The starting design is a helical minibinder of 64 residues that rests mainly its first and third helices against a CoA-binding domain-containing protein from Saccharomycetales.

Target sequence, possibly a single domain of the protein: MAFFGNRTYLVVGASKNPEKYGYKVLKWYLDRNLNVVPINPTTPEVLGAKTKSSILEALANGHEYSLSVITPPDVSYNSLKEVLESVKGDLVKSIWFQPNSYDEKLISYLNKKGFYKNKGNLIYNDCILVSGDSKI

Starting binder: MIPDGVRRFLKLFKLSGEARQRLEAIIQEYERQLKAAANSSDAVREAIGARFTTEFFGEFFAAQ

Predicted structure:
């Protein structure tokens, strides 16, 4: 399954600081009029978009989600494990790890959950700010 | 990742001149390795890209 499509996008690790990667990734989605929700546990709003404090709080039935993950590897692992082991886990269709957001333990876990590079539902070793336009 | 795309990415961020020089040096080495591996297997070229991504963004985030 492709990352881009009829999806709601989540920016996991969005930042209100314009100089940070998580701010620019959210801006990337907004500038392209993609339906995106910033995820941040402490910041209520970024770039005029209201945040959700966690992935689980953002997931709503009737939507399919693609996740841009920016959080450090341990945070990414804990967040994704919580989501994918929940009843809402099937709403997550594709995951794109931005640099420095994952490790081999997390990739192994996701492979067991059916996410693989060769299925097109898992992307890593790539950056949406560099390659996203070529993949839309 | 395409090297010129990475250079455009760097223009989005405020970085010291020294950080820019280190990051550009990493991009130039990546270009050299890609050229040297033009006739190599997809696996070899993918490994070059993975090492580049780790090294470049490691330095990039350390400079933020």
């Amino acid at each position: 399954m492709a990352f881009f499509g009829n999806r709601t996008y989540l920016v996991v690790g969005a930042s209100k600081n314009p100089e940070k990667y998580g701010y620019k990734v959210l801006k990337w989605y907004l500038d392209r009029n993609l339906n995106v929700v910033p995820i941040n546990p402490t910041t209520p709003e970024v770039l005029g978009a209201k945040t959700k404090s966690s992935i689980l709080e953002a997931l709503a039935n009737g939507h399919e989600y693609s996740l841009s993950v920016i959080t450090p590897p341990d945070v990414s692992y804990n967040s994704l494990k919580e989501v994918l082991e929940s009843v809402k886990g099937d709403l997550v269709k594709s995951i794109w790890f931005q640099p420095n957001s994952y490790d081999e333990k997390l990739i192994s876990y996701l492979n067991k959950k059916g996410f693989y590079k060769n299925k097109g539902n898992l992307i890593y070793n790539d950056c949406i700010l560099v390659s996203g336009d070529s993949k839309i | 990742m395409i090297p010129d795309g990475v250079r455009r990415f760097l223009k989005l961020f405020k970085l010291s001149g020294e950080a820019r020089q280190r990051l550009e040096a990493i991009i130039q080495e990546y270009e050299r390795q890609l050229k040297a591996a033009a006739n190599s297997s997809d696996a070899v070229r993918e490994a070059i890209g993975a090492r580049f991504t780790t090294e470049f963004f490691g330095e990039f985030f350390a400079a933020q």

On the binder's first helix, Phe9 nestles among the target's Tyr21, Cys127, Leu129 and Val130. The binder's Leu12, Phe13 and Lys14 cover the target's Glu19, Tyr21 and Lys24. On the third helix, Thr53, Phe57 and Phe61 lie along the target loops carrying Pro99 and Asn125, while the binder's Glu46 forms a salt bridge with target Lys117.

All structures and binding changes here are computed, not measured. Each trial modifies the best binder so far, called the parent sequence.

May I ask whether tyrosine in place of Leu12 is bad news for binding? Yes, the prediction is very bad news. Leu12 lies against target Lys24 and hydrogen-bonds to it through the backbone. With tyrosine, no reliable bound arrangement emerges, perhaps because the ring does not fit leucine's space.

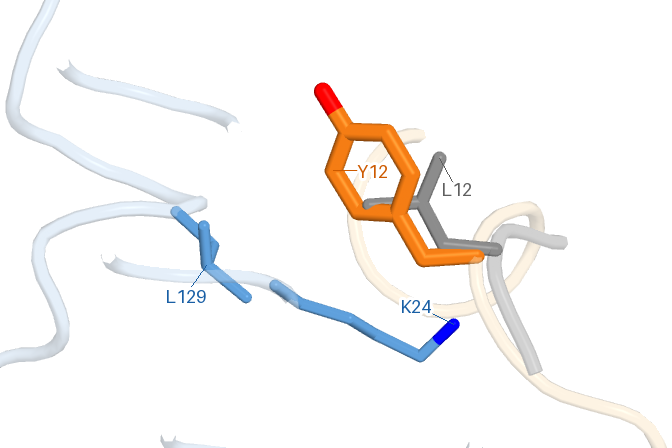
Tyrosine (orange) in place of Leu12 (gray), with the target's Lys24 and Leu129 in blue. Throughout, dashed lines are the polar contacts of just the one model drawn; the description keeps to bonds found in a majority of the models.

Would a variant with valine in place of Phe9, isoleucine in place of Lys14 and arginine in place of Gln64 improve on the parent sequence? No, it is a predicted setback. Val9 still reaches the target's Leu129 and Val130 but loses Tyr21 and Cys127. Ile14 stays against target Glu19, and Arg64 finds no lasting partner. New contacts from the binder's Val6 to target Val130, and from its Phe57 and Phe60 to target Tyr21, do not compensate. The missing ring is a plausible cause, though it is not tested alone.

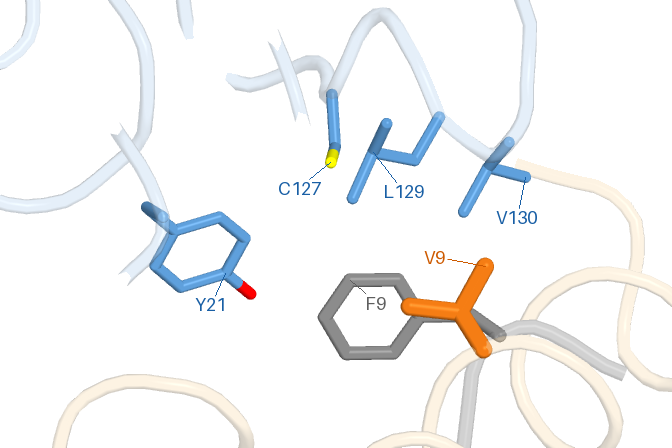
Valine in place of Phe9, with the target's Tyr21, Cys127, Leu129 and Val130.

Does phenylalanine in place of Leu12 make the binder bind better? No, predicted binding is far worse. The binder can no longer be placed with confidence. Two aromatic replacements now fare alike, suggesting that the spot beside target Lys24 does not suit a rigid ring.

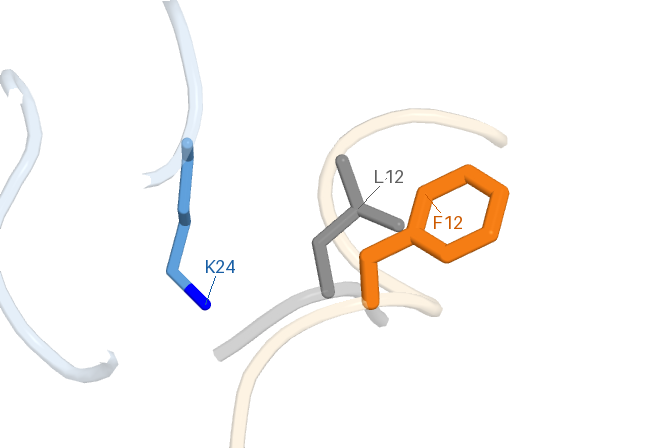
Phenylalanine in place of Leu12, with the target's Lys24.

Is isoleucine in place of Phe9, with leucine in place of Thr53, bad news for binding? Yes, very bad news in the model. The substitutions remove a well-surrounded ring and the small polar side chain beside target Asn125. Without a trustworthy complex, their effects cannot be separated.

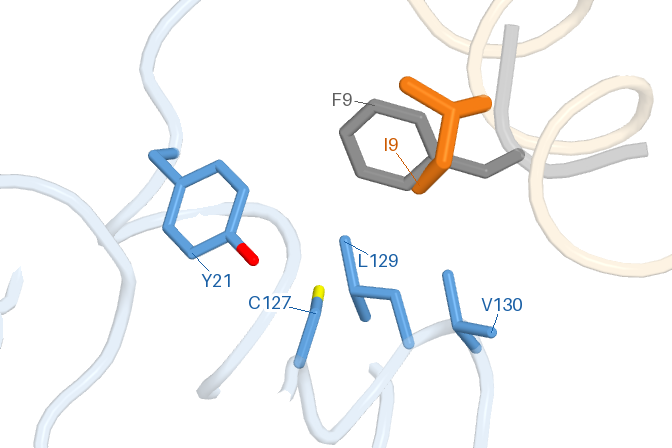
Isoleucine in place of Phe9, with the target's Tyr21, Cys127, Leu129 and Val130.

Would threonine in place of Val6, proline in place of Ala50 and glutamate in place of Phe60 improve our design? No, a large setback is predicted, with no dependable binding position. Val6 and Ala50 only graze the target's Val130 and Asn125, respectively, and Phe60 has no steady partner, so lost contacts explain little. Proline, which lacks a backbone hydrogen-bond donor, may disrupt the third helix.

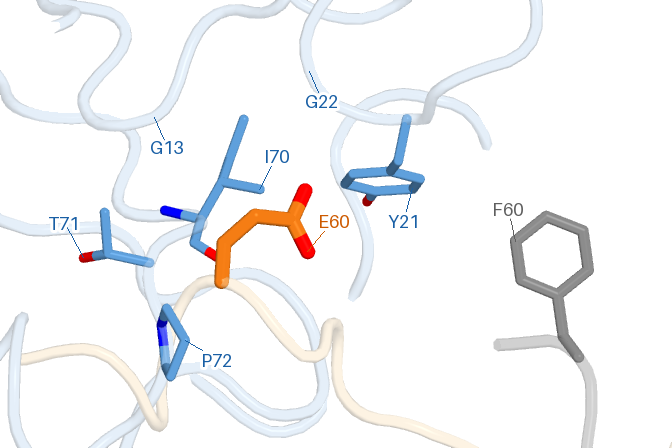
Glutamate in place of Phe60, overlaid on the parent pose, with target residues including Tyr21, Ile70 and Pro72.

Does tryptophan in place of Phe9 strengthen binding? No, computed binding falls sharply, and the binder's placement becomes uncertain. Being aromatic is apparently not enough: the double ring may be too large for the hollow between the target's Tyr21 and Val130.

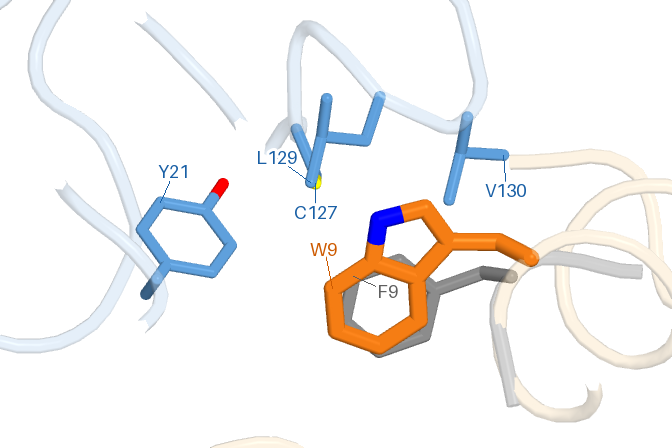
Tryptophan in place of Phe9, overlaid on the parent pose, with the target's Tyr21, Cys127, Leu129 and Val130.

Might tyrosine in place of Thr53 be bad news for binding? No, the prediction is good news. Threonine touches only the target's Asn125, whereas tyrosine also reaches its Pro99 and Asp126. Aromatic rings often stack well on proline, and the hydroxyl suits polar surroundings, which may explain the benefit of spanning these two loops. This variant becomes the parent sequence.

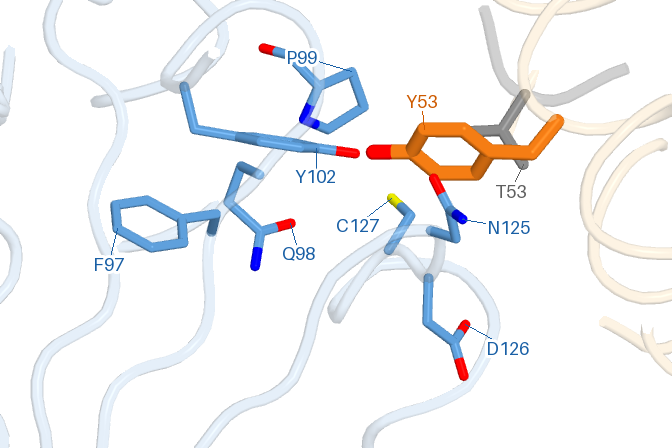
Tyrosine in place of Thr53, with target residues including Pro99, Asn125 and Asp126.

Would switching to leucine in place of Val6 and lysine in place of Leu12 be an improvement? No, it is a large modelled setback. Leu6 keeps valine's contact with target Val130. In this parent sequence Leu12 rests on target Leu129, but lysine only brushes that residue and target Lys24, and the backbone hydrogen bond disappears. The binder's Met1 also loses target Val130, and its Phe61 loses target Asn100. A charge at a hydrophobic contact is the likelier culprit.

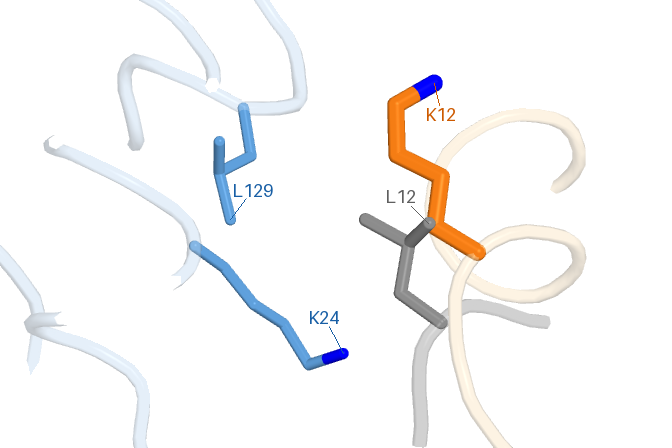
Lysine in place of Leu12, with the target's Lys24 and Leu129.

Do methionine in place of Phe13 and tyrosine in place of Phe57 help the binder bind? No, it is expected to bind far worse. In the parent sequence, Phe13 leans on the target's Tyr21 and Lys24, and Phe57 on the target's Pro99 and Cys127. The variant yields no convincing complex, and either substitution could be responsible.

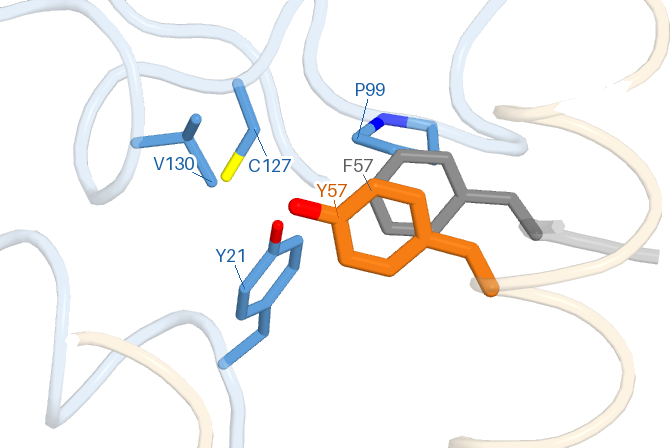
Tyrosine in place of Phe57, with the target's Tyr21, Pro99, Cys127 and Val130.

Is it bad news to put valine in place of Phe13 and leucine in place of Ala50? Yes, predicted binding suffers greatly, and the binder has no clear seat. Valine may be too short to reach from the binder's loop to the target's Tyr21 and Lys24, although added bulk near target Asn125 could also matter.

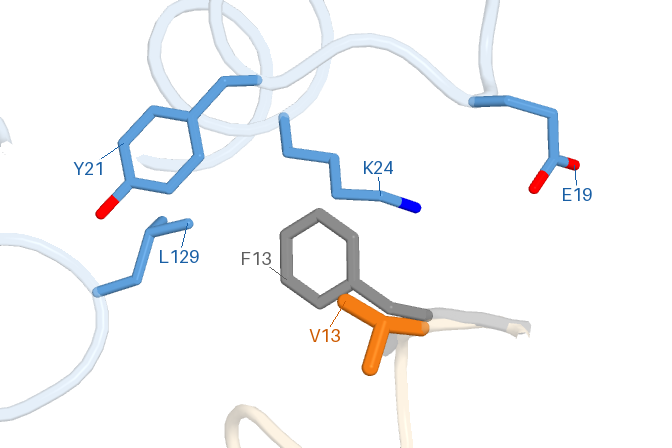
Valine in place of Phe13, overlaid on the parent pose, with the target's Glu19, Tyr21, Lys24 and Leu129.

Would asparagine in place of Gly5 and threonine in place of Tyr53 improve on the parent sequence? No, the computed setback is large. Asn5 settles against target Val130, which glycine only skims, but Thr53 gives up the target's Pro99 and Asp126. Given tyrosine's earlier benefit on its own, its removal probably accounts for at least part of the loss.

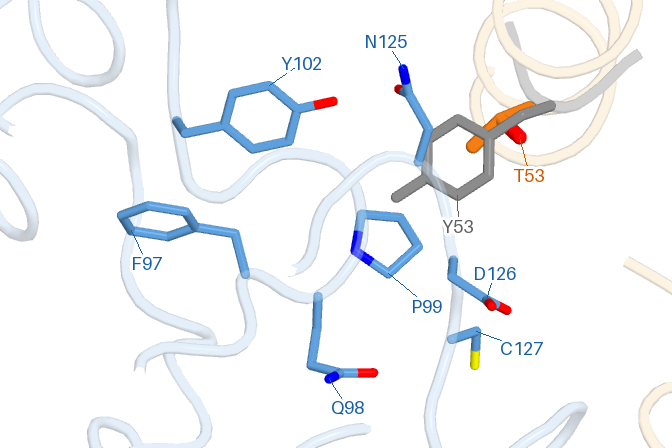
Threonine in place of Tyr53, with target residues including Pro99, Asn125 and Asp126.

Does binding rise with isoleucine in place of Leu12, methionine in place of Tyr53 and tyrosine in place of Phe57? No, it drops steeply in the prediction. Both rings are altered where they meet target Pro99, while isoleucine changes the shape offered to target Leu129. No reliable structure is available to show which matters most.

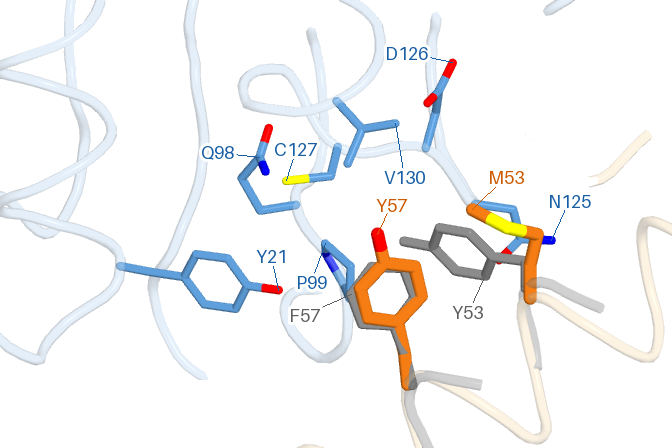
Methionine in place of Tyr53 and tyrosine in place of Phe57, with target residues including Pro99, Asn125 and Cys127.

May I ask whether phenylalanine in place of Ile2, asparagine in place of Tyr53 and glutamine in place of Phe57 are bad news? Yes, very bad news for modelled binding, leaving the docking uncertain. Ile2 hardly meets target Val130, so suspicion falls more on trading two rings for smaller, polar amides, which would cover target Pro99 poorly.

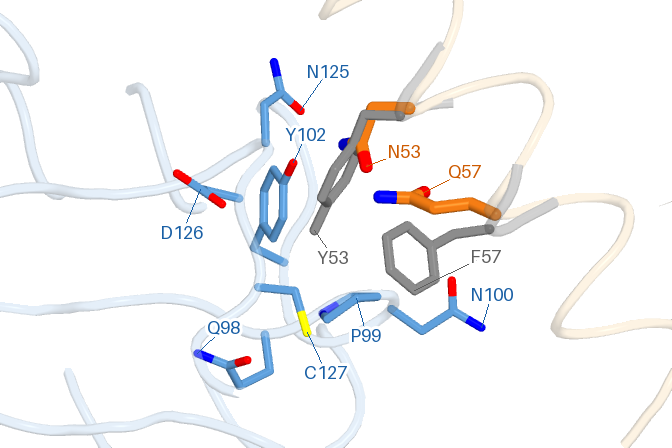
Asparagine in place of Tyr53 and glutamine in place of Phe57, overlaid on the parent pose, with target residues including Pro99, Asn125 and Cys127.

Would serine in place of Met1 and isoleucine in place of Phe13 give us a better binder? No, a severe setback is expected. Met1 stretches over the target's Asp126 and Val130, and Phe13 over the target's Tyr21 and Lys24. Both replacements offer less surface, which may be why no well-defined complex results.

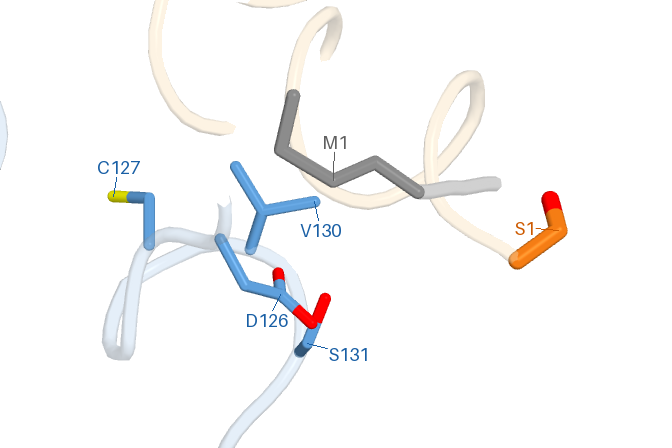
Serine in place of Met1, overlaid on the parent pose, with the target's Asp126, Cys127, Val130 and Ser131.

Does tyrosine in place of Phe57, on its own, improve binding? No, predicted binding is much weaker. The ring still meets the target's Pro99 and Cys127, while the binder's Met1 loses target Asp126. These contacts hardly explain so large a drop. One possibility is that the added hydroxyl is buried without a hydrogen-bond partner.

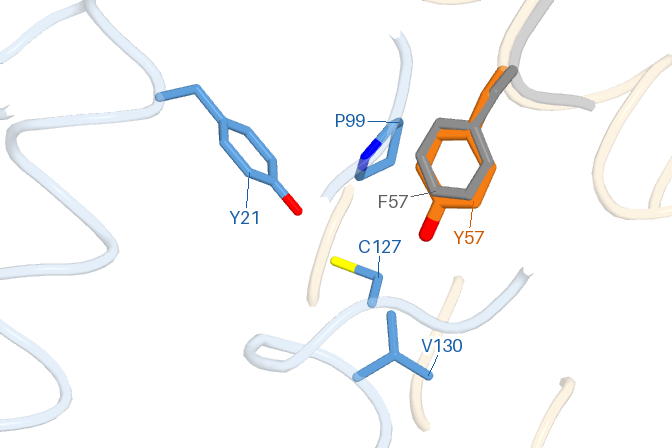
Tyrosine in place of Phe57, with the target's Tyr21, Pro99, Cys127 and Val130.

Are tryptophan in place of Phe13 and glutamate in place of Ala50 bad news for binding? No, they are good news in the model. Trp13 keeps the target's Tyr21 and Lys24 and extends to its Lys20. Glu50 lies against target Asn125 and forms a salt bridge with target Lys117, while the binder's Lys14 gains one with target Glu19. Broader ring coverage and charge pairing may both contribute, and both substitutions enter the parent sequence.

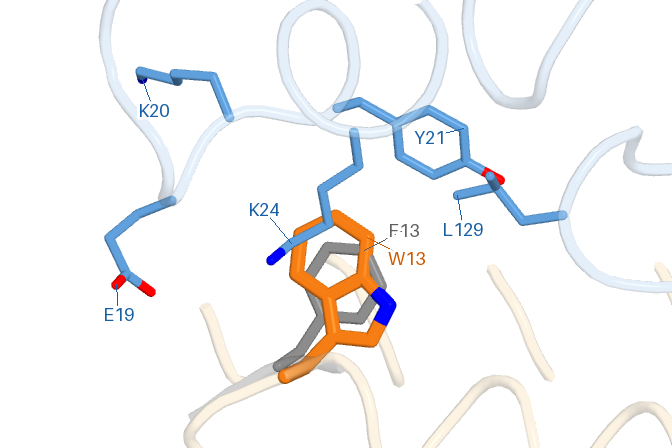
Tryptophan in place of Phe13, with target residues including Lys20, Tyr21 and Lys24.

Would leucine in place of Ile2, lysine in place of Phe61 and lysine in place of Ala62 improve our design? Yes, it is a predicted improvement. Leu2 still only grazes target Val130, and Lys62 has no steady partner. Lys61 gives up the target's Tyr21 and Pro99 and merely brushes its Asn100, while the binder's Phe60 now meets target Tyr21. The binder's Glu50 and Phe57 lose their packing against the target's Asn125 and Cys127, respectively. The contacts do not readily explain the gain. All three substitutions are carried forward.

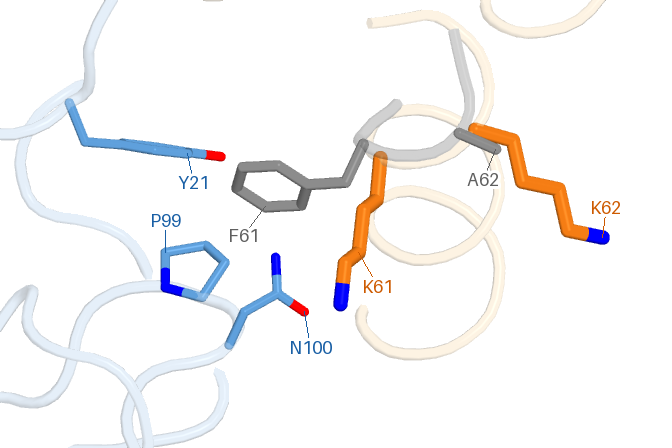
Lysines in place of Phe61 and Ala62, with the target's Tyr21, Pro99 and Asn100.

Does isoleucine in place of Phe9, by itself, make the binder bind better? No, computed binding is far worse. Like valine, isoleucine retains the target's Leu129 and Val130 but misses Tyr21 and Cys127. The binder's Lys14 also leaves target Glu19. Its Val6 gains contact with target Val130, and its Arg8 and Trp13 hydrogen-bond to the target backbone at Val130 and Glu19, respectively, yet these additions apparently cannot replace the ring's reach.

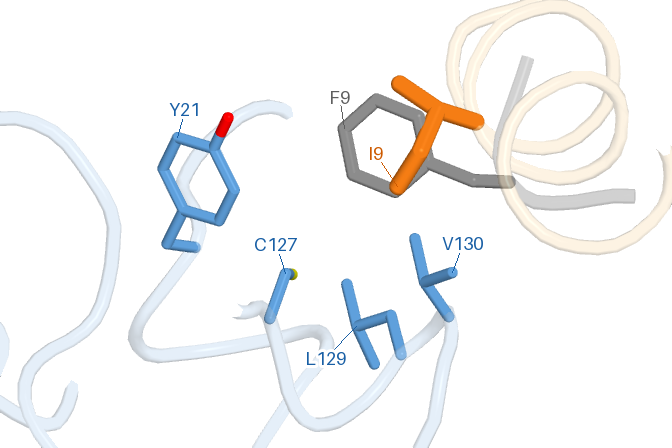
Isoleucine in place of Phe9, with the target's Tyr21, Cys127, Leu129 and Val130.

Might tyrosine in place of Phe9, glycine in place of Tyr53 and tyrosine in place of Phe57 be bad news? Yes, the prediction is very bad news, with no credible bound arrangement. Glycine removes the ring spanning the target's Pro99 and Asp126 and may loosen the helix. Tyr57 has already fared poorly alone, and Tyr9 brings a hydroxyl to a largely nonpolar site.

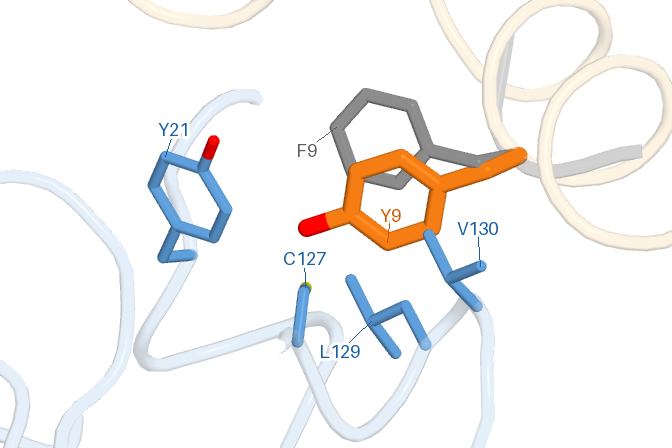
Tyrosine in place of Phe9, overlaid on the parent pose, with the target's Tyr21, Cys127, Leu129 and Val130.

The best design overall carries Leu2, Trp13, Glu50, Tyr53, Lys61 and Lys62. It is predicted to bind far better than the starting design, and its interface is modelled with confidence.

Final binder: MLPDGVRRFLKLWKLSGEARQRLEAIIQEYERQLKAAANSSDAVREAIGERFYTEFFGEFKKAQ

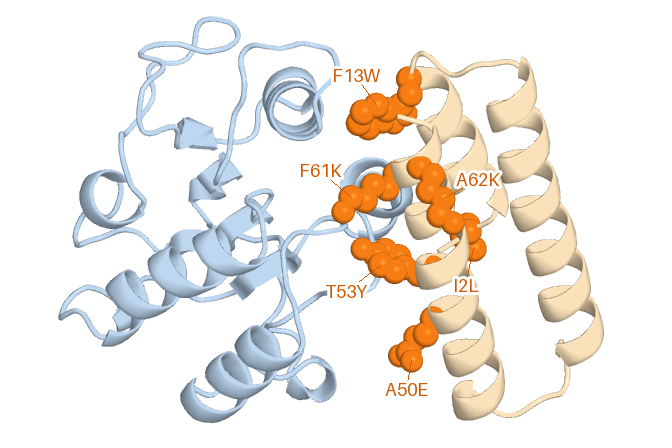
The final complex, with the target pale blue, the binder pale orange and side chains that differ from the start as orange spheres.

Against this target, the predictions favor closely fitted aromatic side chains. Binder position 9 prefers phenylalanine, which spans the target's Tyr21, Cys127, Leu129 and Val130. Over target Pro99, the preferred pair is tyrosine at binder position 53, the one gain isolated by a single substitution, and phenylalanine at 57. Leucine does best at binder position 12, beside the target's Lys24 and Leu129.

Around this core, the favored binder has tryptophan at 13 across the target's Lys20, Tyr21 and Lys24, and glutamates at 46 and 50 facing target Lys117, though Trp13 and Glu50 are only tested together. Its Met1 covers the target's Asp126 and Val130, its Lys14 meets target Glu19, and its Phe60 meets target Tyr21. Binder position 61 need not be aromatic.

The predictions argue against smaller aliphatic side chains or tryptophan at binder position 9, rings at 12 and an added hydroxyl at 57. On the weaker evidence of combined substitutions, they also discourage lysine at 12, nonaromatic residues at 13, and proline or glycine within the third helix.